# Side-chain swaps in a minibinder against an Actinotignum helix-turn-helix regulator

The target is a helix-turn-helix transcriptional regulator from Actinotignum.

Target sequence: MDLLPEVTQRSYEQARRNRLFLEALGTMRESKGISQDLVAQRLGVTPEWVSELESGVINPTLQRLHSYAVDIGVAIEYNVRDLDVE

Starting binder: SEEAMARRLDNDSLSAGLSPAERRRRRRRARAARILNEKSQAFLFTLNYFIGMVRDHGGEMSRAEIRQGLRILAGMLAIVLAALVALIRELRRD

All structures and binding outcomes here are computed predictions, not measurements.

## Arginine 8 to tyrosine, phenylalanine 45 to asparagine

With Tyr8 and Asn45, the binder is predicted to bind worse than the starting design, which remains the current lead. In the first helix, Tyr8 still lies against target Gly26 and Glu54 but cannot form arginine's salt bridge to Glu54. In the second, Phe45 covers target Ser11, Gln14 and Ala15, whereas the smaller asparagine only grazes Ser11. Either loss could be responsible.

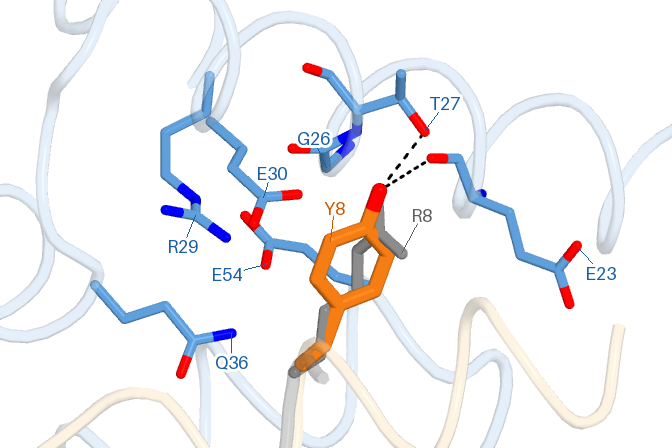
Arginine 8 to tyrosine near target Gly26, Thr27 and Glu54, with the old side chain gray, the new one orange and target residues blue. These views use one predicted model apiece and draw its polar contacts as dashes; the text follows the consensus of the predictions, so the two can differ.

## Alanine 4 to valine, methionine 5 to leucine

Against the current lead, the candidate with Val4 and Leu5 is stronger in predicted binding. Both sit in the first helix. Valine reaches target Glu23, where alanine has no steady contact, while leucine makes less contact with target Ser55 than methionine does. Valine's added packing may explain the gain, though neither swap is tested alone. Both are carried forward.

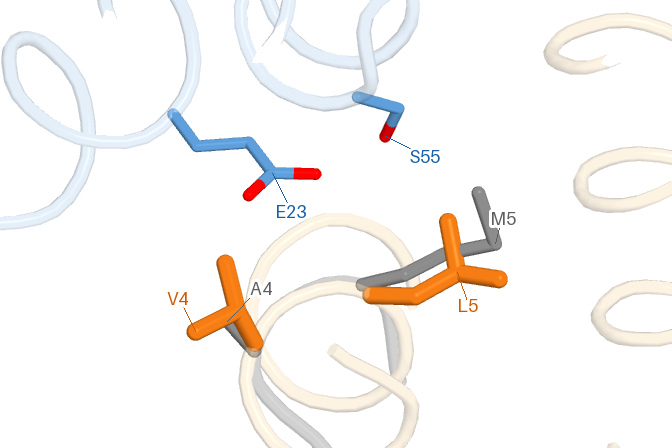
Alanine 4 to valine and methionine 5 to leucine, with target Glu23 and Ser55.

## Serine 1 to phenylalanine, leucine 9 to glycine

Introducing Phe1 and Gly9 greatly weakens predicted binding. The original residues only brush the target, and their replacements make no steady contact. Binder Arg8 also loses contact with target Gly26 and Gln36. Glycine may loosen the first helix beside this arginine.

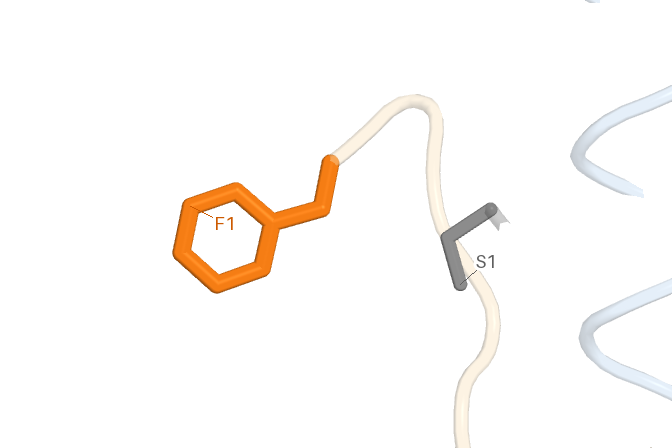
Serine 1 to phenylalanine, with the old binder laid onto the new pose and no target residue close enough to draw.

## Glutamate 22 to glutamine, glutamate 65 to glutamine

Predicted binding with Gln22 and Gln65 is on par with that of the current lead, which stays. These positions, in the second and third helices, have no steady target contact before or after, so their charges seem to matter little.

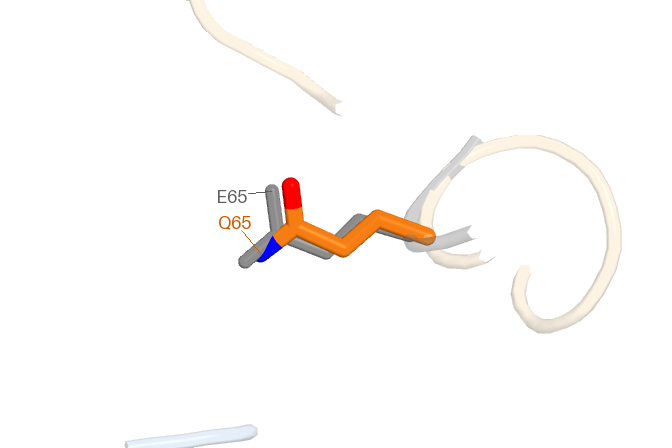
Glutamate 65 to glutamine, with no target residue close enough to draw.

## Glutamate 65 to glutamine

The candidate with Gln65 alone is roughly equivalent to the current lead in predicted binding. Here the glutamine rests against target Met1, but this peripheral contact brings no clear benefit and the swap is not kept.

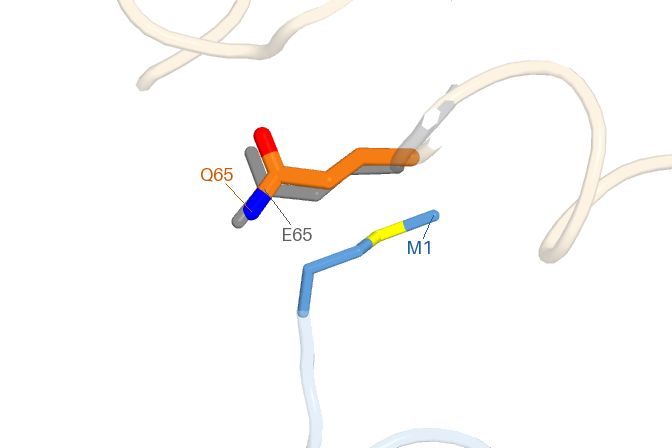
Glutamate 65 to glutamine, with target Met1.

## Arginine 8 to serine, asparagine 37 to histidine

Swapping in Ser8 and His37 sharply weakens predicted binding, leaving no reliable model of the complex. In the current lead, Arg8 forms salt bridges with target Glu30 and Glu54. Asn37, in the second helix, lies against target Val57 and hydrogen-bonds to Asn59 and the Gly56 backbone. Serine cannot form salt bridges, and histidine may fit this target loop poorly.

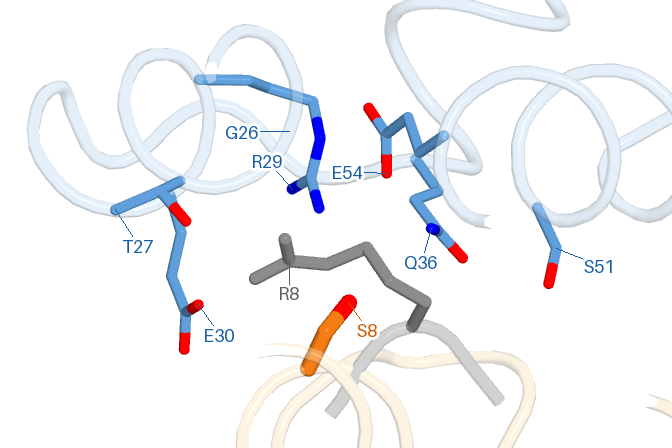
Arginine 8 to serine, with target Gly26, Glu30 and Glu54.

## Serine 1 to histidine, asparagine 11 to aspartate

The binder with His1 and Asp11 is predicted to bind worse than the current lead. Asn11, in the first helix, touches and hydrogen-bonds to target Gln36. Aspartate does neither, and its charge may be unwelcome near target Asp37. His1 loses serine's faint contact with target Glu23.

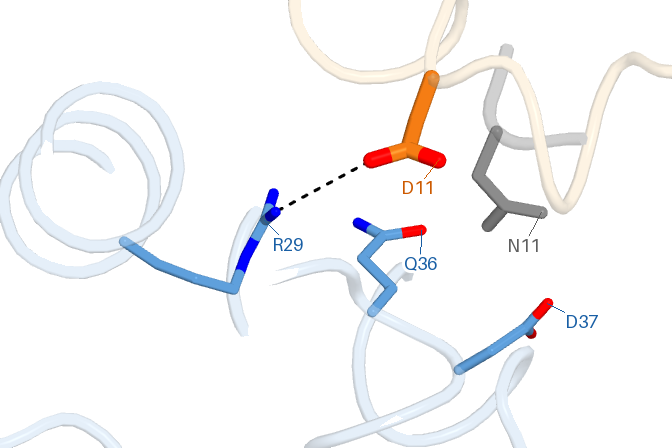
Asparagine 11 to aspartate, with target Arg29, Gln36 and Asp37.

## Leucine 14 to glutamate, threonine 46 to isoleucine

Compared with the current lead, the Glu14 and Ile46 candidate is much weaker in predicted binding, and its placement on the target is uncertain. Loop residue Leu14 lies against target Pro47 and Glu48, where another glutamate could be repelled. Thr46, in the second helix, hydrogen-bonds to target Ser11 through a hydroxyl that isoleucine lacks.

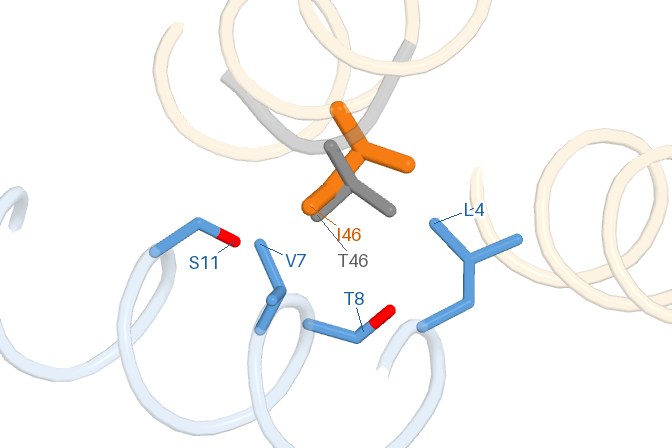
Threonine 46 to isoleucine, with target Leu4, Val7, Thr8 and Ser11.

## Asparagine 11 to leucine

Leu11 alone weakens predicted binding. It still touches target Gln36 but cannot make asparagine's hydrogen bond, and binder Arg8 loses its salt bridge to target Glu54. Since aspartate also loses the Gln36 bond, this position appears to suit a neutral amide.

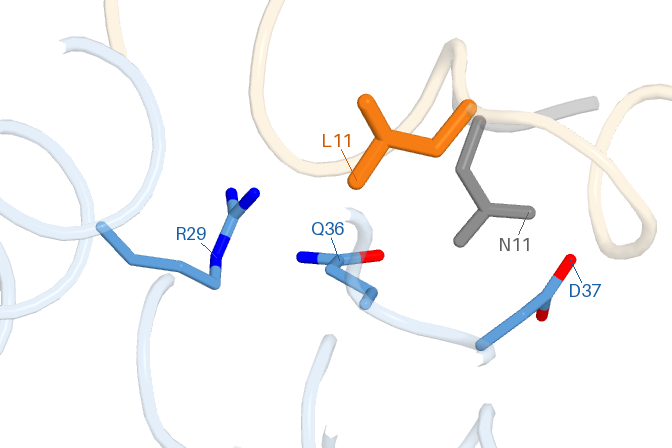
Asparagine 11 to leucine, with target Arg29, Gln36 and Asp37.

## Arginine 8 to histidine, asparagine 11 to alanine

Predicted binding with His8 and Ala11 is worse than that of the current lead. Histidine sits against target Gly26, Thr27 and Glu54 but forms neither of arginine's salt bridges, and alanine falls short of target Gln36. Packing alone apparently does not replace these polar contacts.

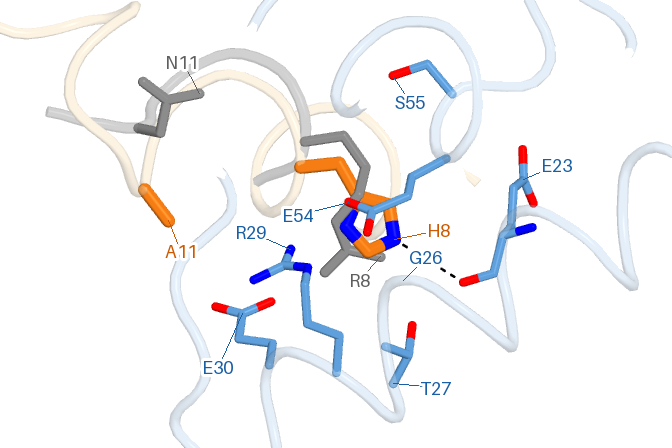
Arginine 8 to histidine and asparagine 11 to alanine, with target Gly26, Thr27, Glu30 and Glu54.

## Asparagine 37 to leucine, glutamate 38 to aspartate

Set against the current lead, the Leu37 and Asp38 candidate is far weaker in predicted binding and yields no dependable complex. Leucine's side chain cannot make the hydrogen bonds of Asn37 to target Gly56 and Asn59. Neighboring Glu38 touches target Ala15 and pairs with Arg19, a reach that may be too long for aspartate.

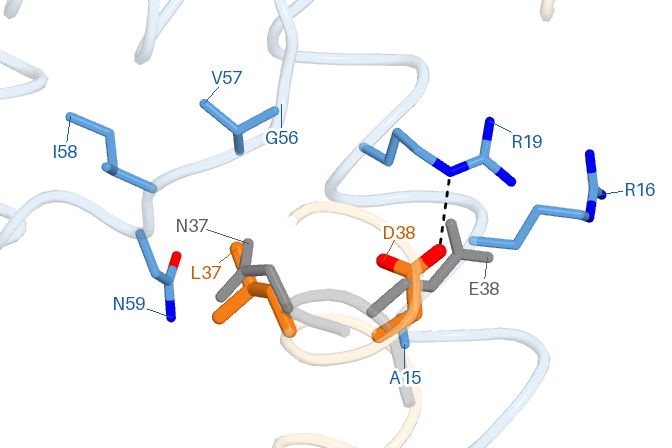
Asparagine 37 to leucine and glutamate 38 to aspartate, with target Ala15, Arg19, Gly56 and Asn59.

## Arginine 8 to glutamine, methionine 76 to histidine

Gln8 and His76 together greatly weaken predicted binding. Glutamine stays against target Glu54 but gives up both salt bridges. In the third helix, histidine touches target Thr8 and Tyr12 as methionine does, yet binder Ile72 loses target Thr8 and binder Tyr49 loses target Leu4. A polar ring may disturb this largely hydrophobic patch, adding to the cost of the lost charge.

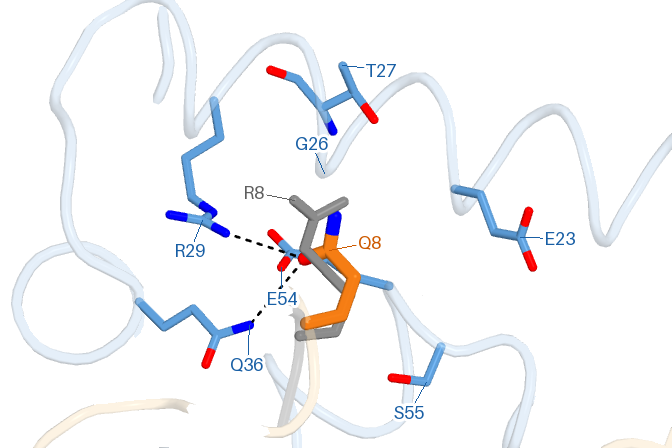
Arginine 8 to glutamine, with target Gly26, Gln36 and Glu54.

## Serine 13 to threonine, glutamate 38 to glutamine

With Thr13 and Gln38, predicted binding falls below that of the current lead. Threonine loses serine's light loop contacts with target Asp37 and Pro47. Glutamine touches target Arg19 but loses the salt bridge and the contact with Ala15. Taken with the aspartate candidate, this suggests that position 38 needs both charge and length, although neither swap is isolated.

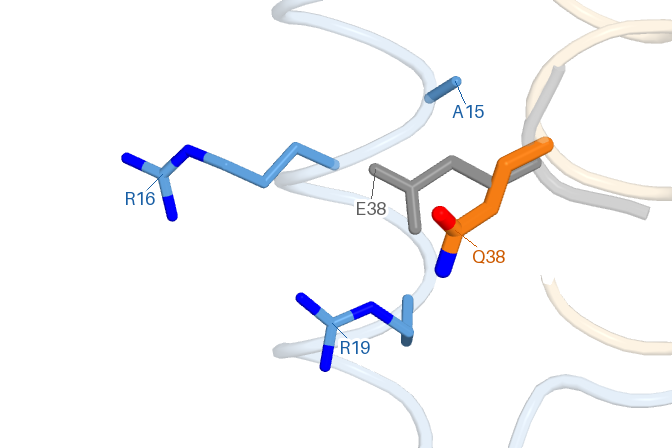
Glutamate 38 to glutamine, with target Ala15, Arg16 and Arg19.

## Alanine 30 to methionine

The Met30 candidate is stronger than the current lead in predicted binding and takes its place. Alanine, in the second helix, scarcely reaches target Val57, whereas methionine lies against both Val57 and Glu52. Its long, flexible side chain probably fills unused space. The gain comes even though binder Arg8 loses contact with target Gln36, Ser51 and Glu54.

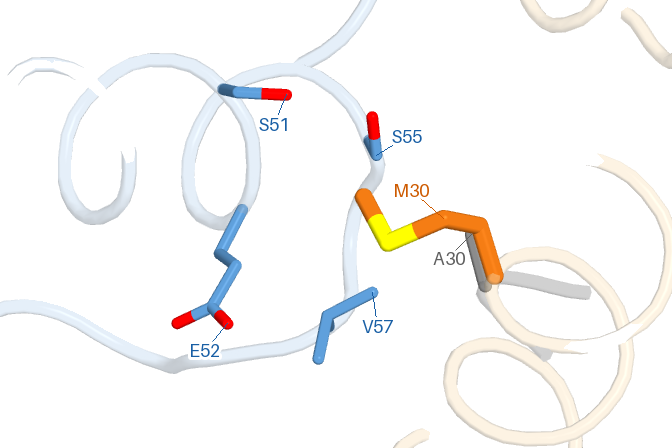
Alanine 30 to methionine, with target Ser51, Glu52, Ser55 and Val57.

## Serine 13 to asparagine, alanine 42 to isoleucine

Introducing Asn13 and Ile42 severely weakens predicted binding. Asparagine keeps the hydrogen bond to target Asp37 that serine makes in the current lead. In the second helix, isoleucine adds target Ala15 to alanine's contacts with Ser11 and Tyr12, but binder Gln41 loses its hydrogen bonds to target Asn18 and Asn59. The bulkier residue may shift a closely fitted helix.

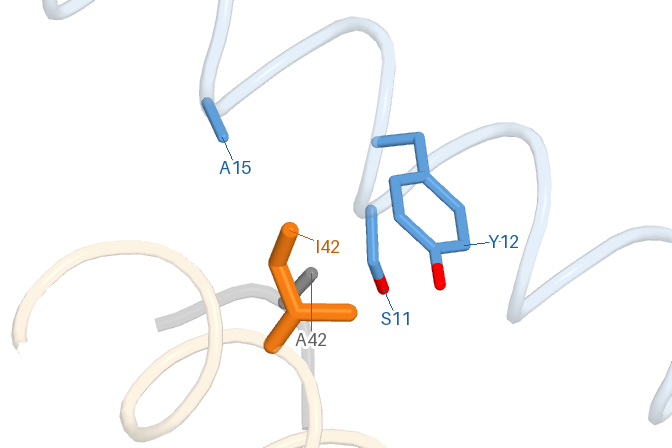
Alanine 42 to isoleucine, with target Ser11, Tyr12 and Ala15.

## Alanine 33 to lysine, valine 85 to alanine

Predicted binding with Lys33 and Ala85 is better than that of the current lead, and both swaps are carried forward. Lysine, one helical turn from binder Met30, keeps alanine's contact with target Val57 and adds a salt bridge to Glu52. Position 85, in the third helix, has no steady target contact either way. The salt bridge is the likelier cause, though it is not tested separately.

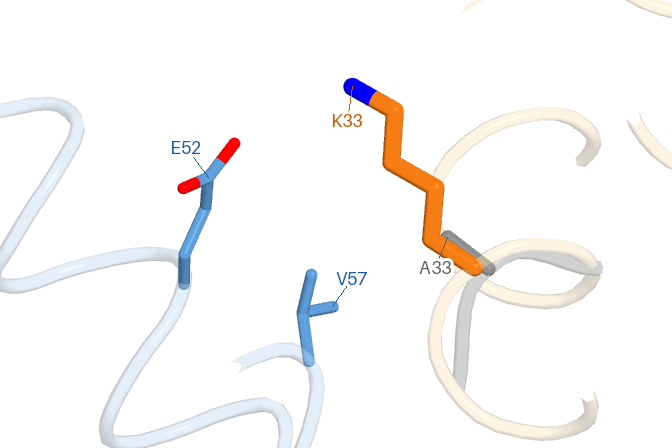
Alanine 33 to lysine, with target Glu52 and Val57.

## Alanine 42 to serine

Ser42 is weaker than the current lead in predicted binding. It keeps alanine's contacts and adds a hydrogen bond to the backbone of target Ser11. As with isoleucine, however, binder Gln41 loses its bonds to target Asn18 and Asn59, and here binder Phe45 also leaves target Gln14. Even a small increase in size seems to disturb the fit.

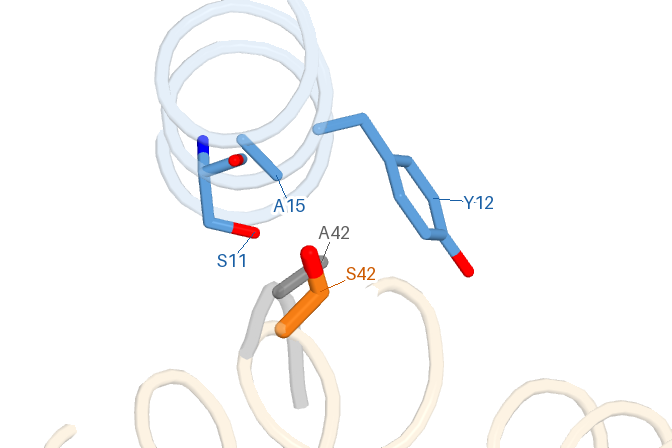
Alanine 42 to serine, with target Ser11, Tyr12 and Ala15.

## Serine 1 to lysine, phenylalanine 45 to tyrosine

Lys1 and Tyr45 have essentially no effect on predicted binding and are not kept. Position 1 trades a backbone hydrogen bond to target Glu23 for a glancing contact. Tyrosine covers target Ser11, Gln14 and Ala15 just as phenylalanine does, which suggests that either aromatic ring serves.

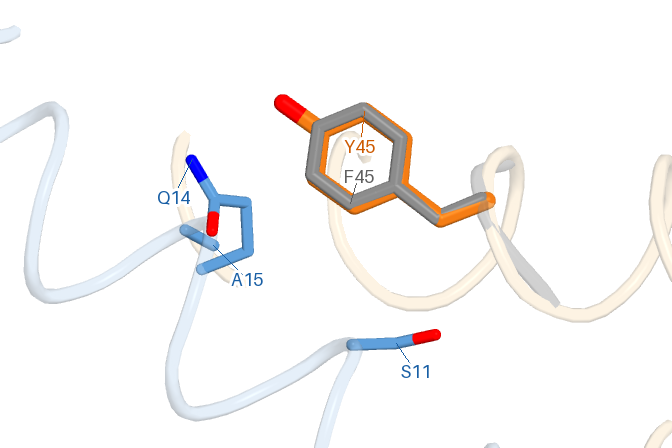
Phenylalanine 45 to tyrosine, with target Ser11, Gln14 and Ala15.

## Final design

The best design carries Val4, Leu5, Met30, Lys33 and Ala85. It is predicted to bind far better than the starting design, with a confidently modelled interface.

Final sequence: SEEVLARRLDNDSLSAGLSPAERRRRRRRMRAKRILNEKSQAFLFTLNYFIGMVRDHGGEMSRAEIRQGLRILAGMLAIVLAALAALIRELRRD

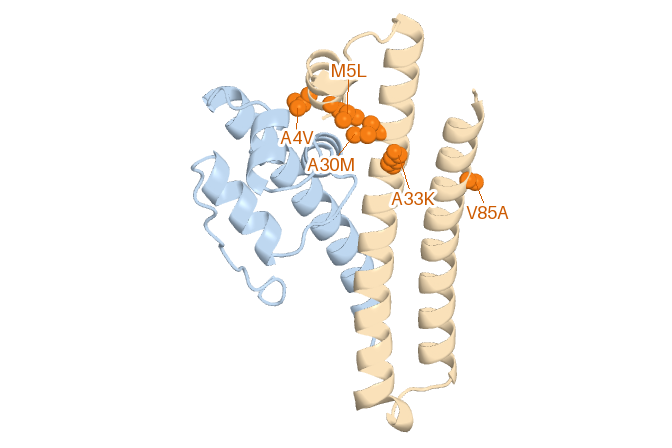
The final complex, with the target pale blue, the binder pale orange and side chains that differ from the start as orange spheres.

## What the target wants from a binder

Along the target's first helix, the predictions favor close, mostly hydrophobic packing: alanine at binder position 42 and an aromatic ring at 45, with Tyr49, Phe50, Ile72 and Met76 covering target Leu4 through Tyr12. Around target Glu52 and Val57, they favor long side chains, with methionine at binder position 30 and probably lysine at 33.

The favored polar contacts are binder Arg8 to target Glu30, Glu38 to target Arg19, Asn37 to target Gly56 and Asn59, Gln41 to target Asn18 and Asn59, and Thr46 to target Ser11. Binder Leu14 adds packing against target Pro47 and Glu48. Asparagine is also preferred at binder position 11, although its Gln36 contact is absent from the final model.

The predictions argue against enlarging binder Ala42 or making Asn11 hydrophobic. With less certainty, because the swaps come in pairs, they disfavor replacing Arg8, Asn37 or Glu38, putting glycine in the first helix, and placing polar residues at 14, 45 or 76. Neutralizing the peripheral glutamates at 22 and 65 offers no predicted gain.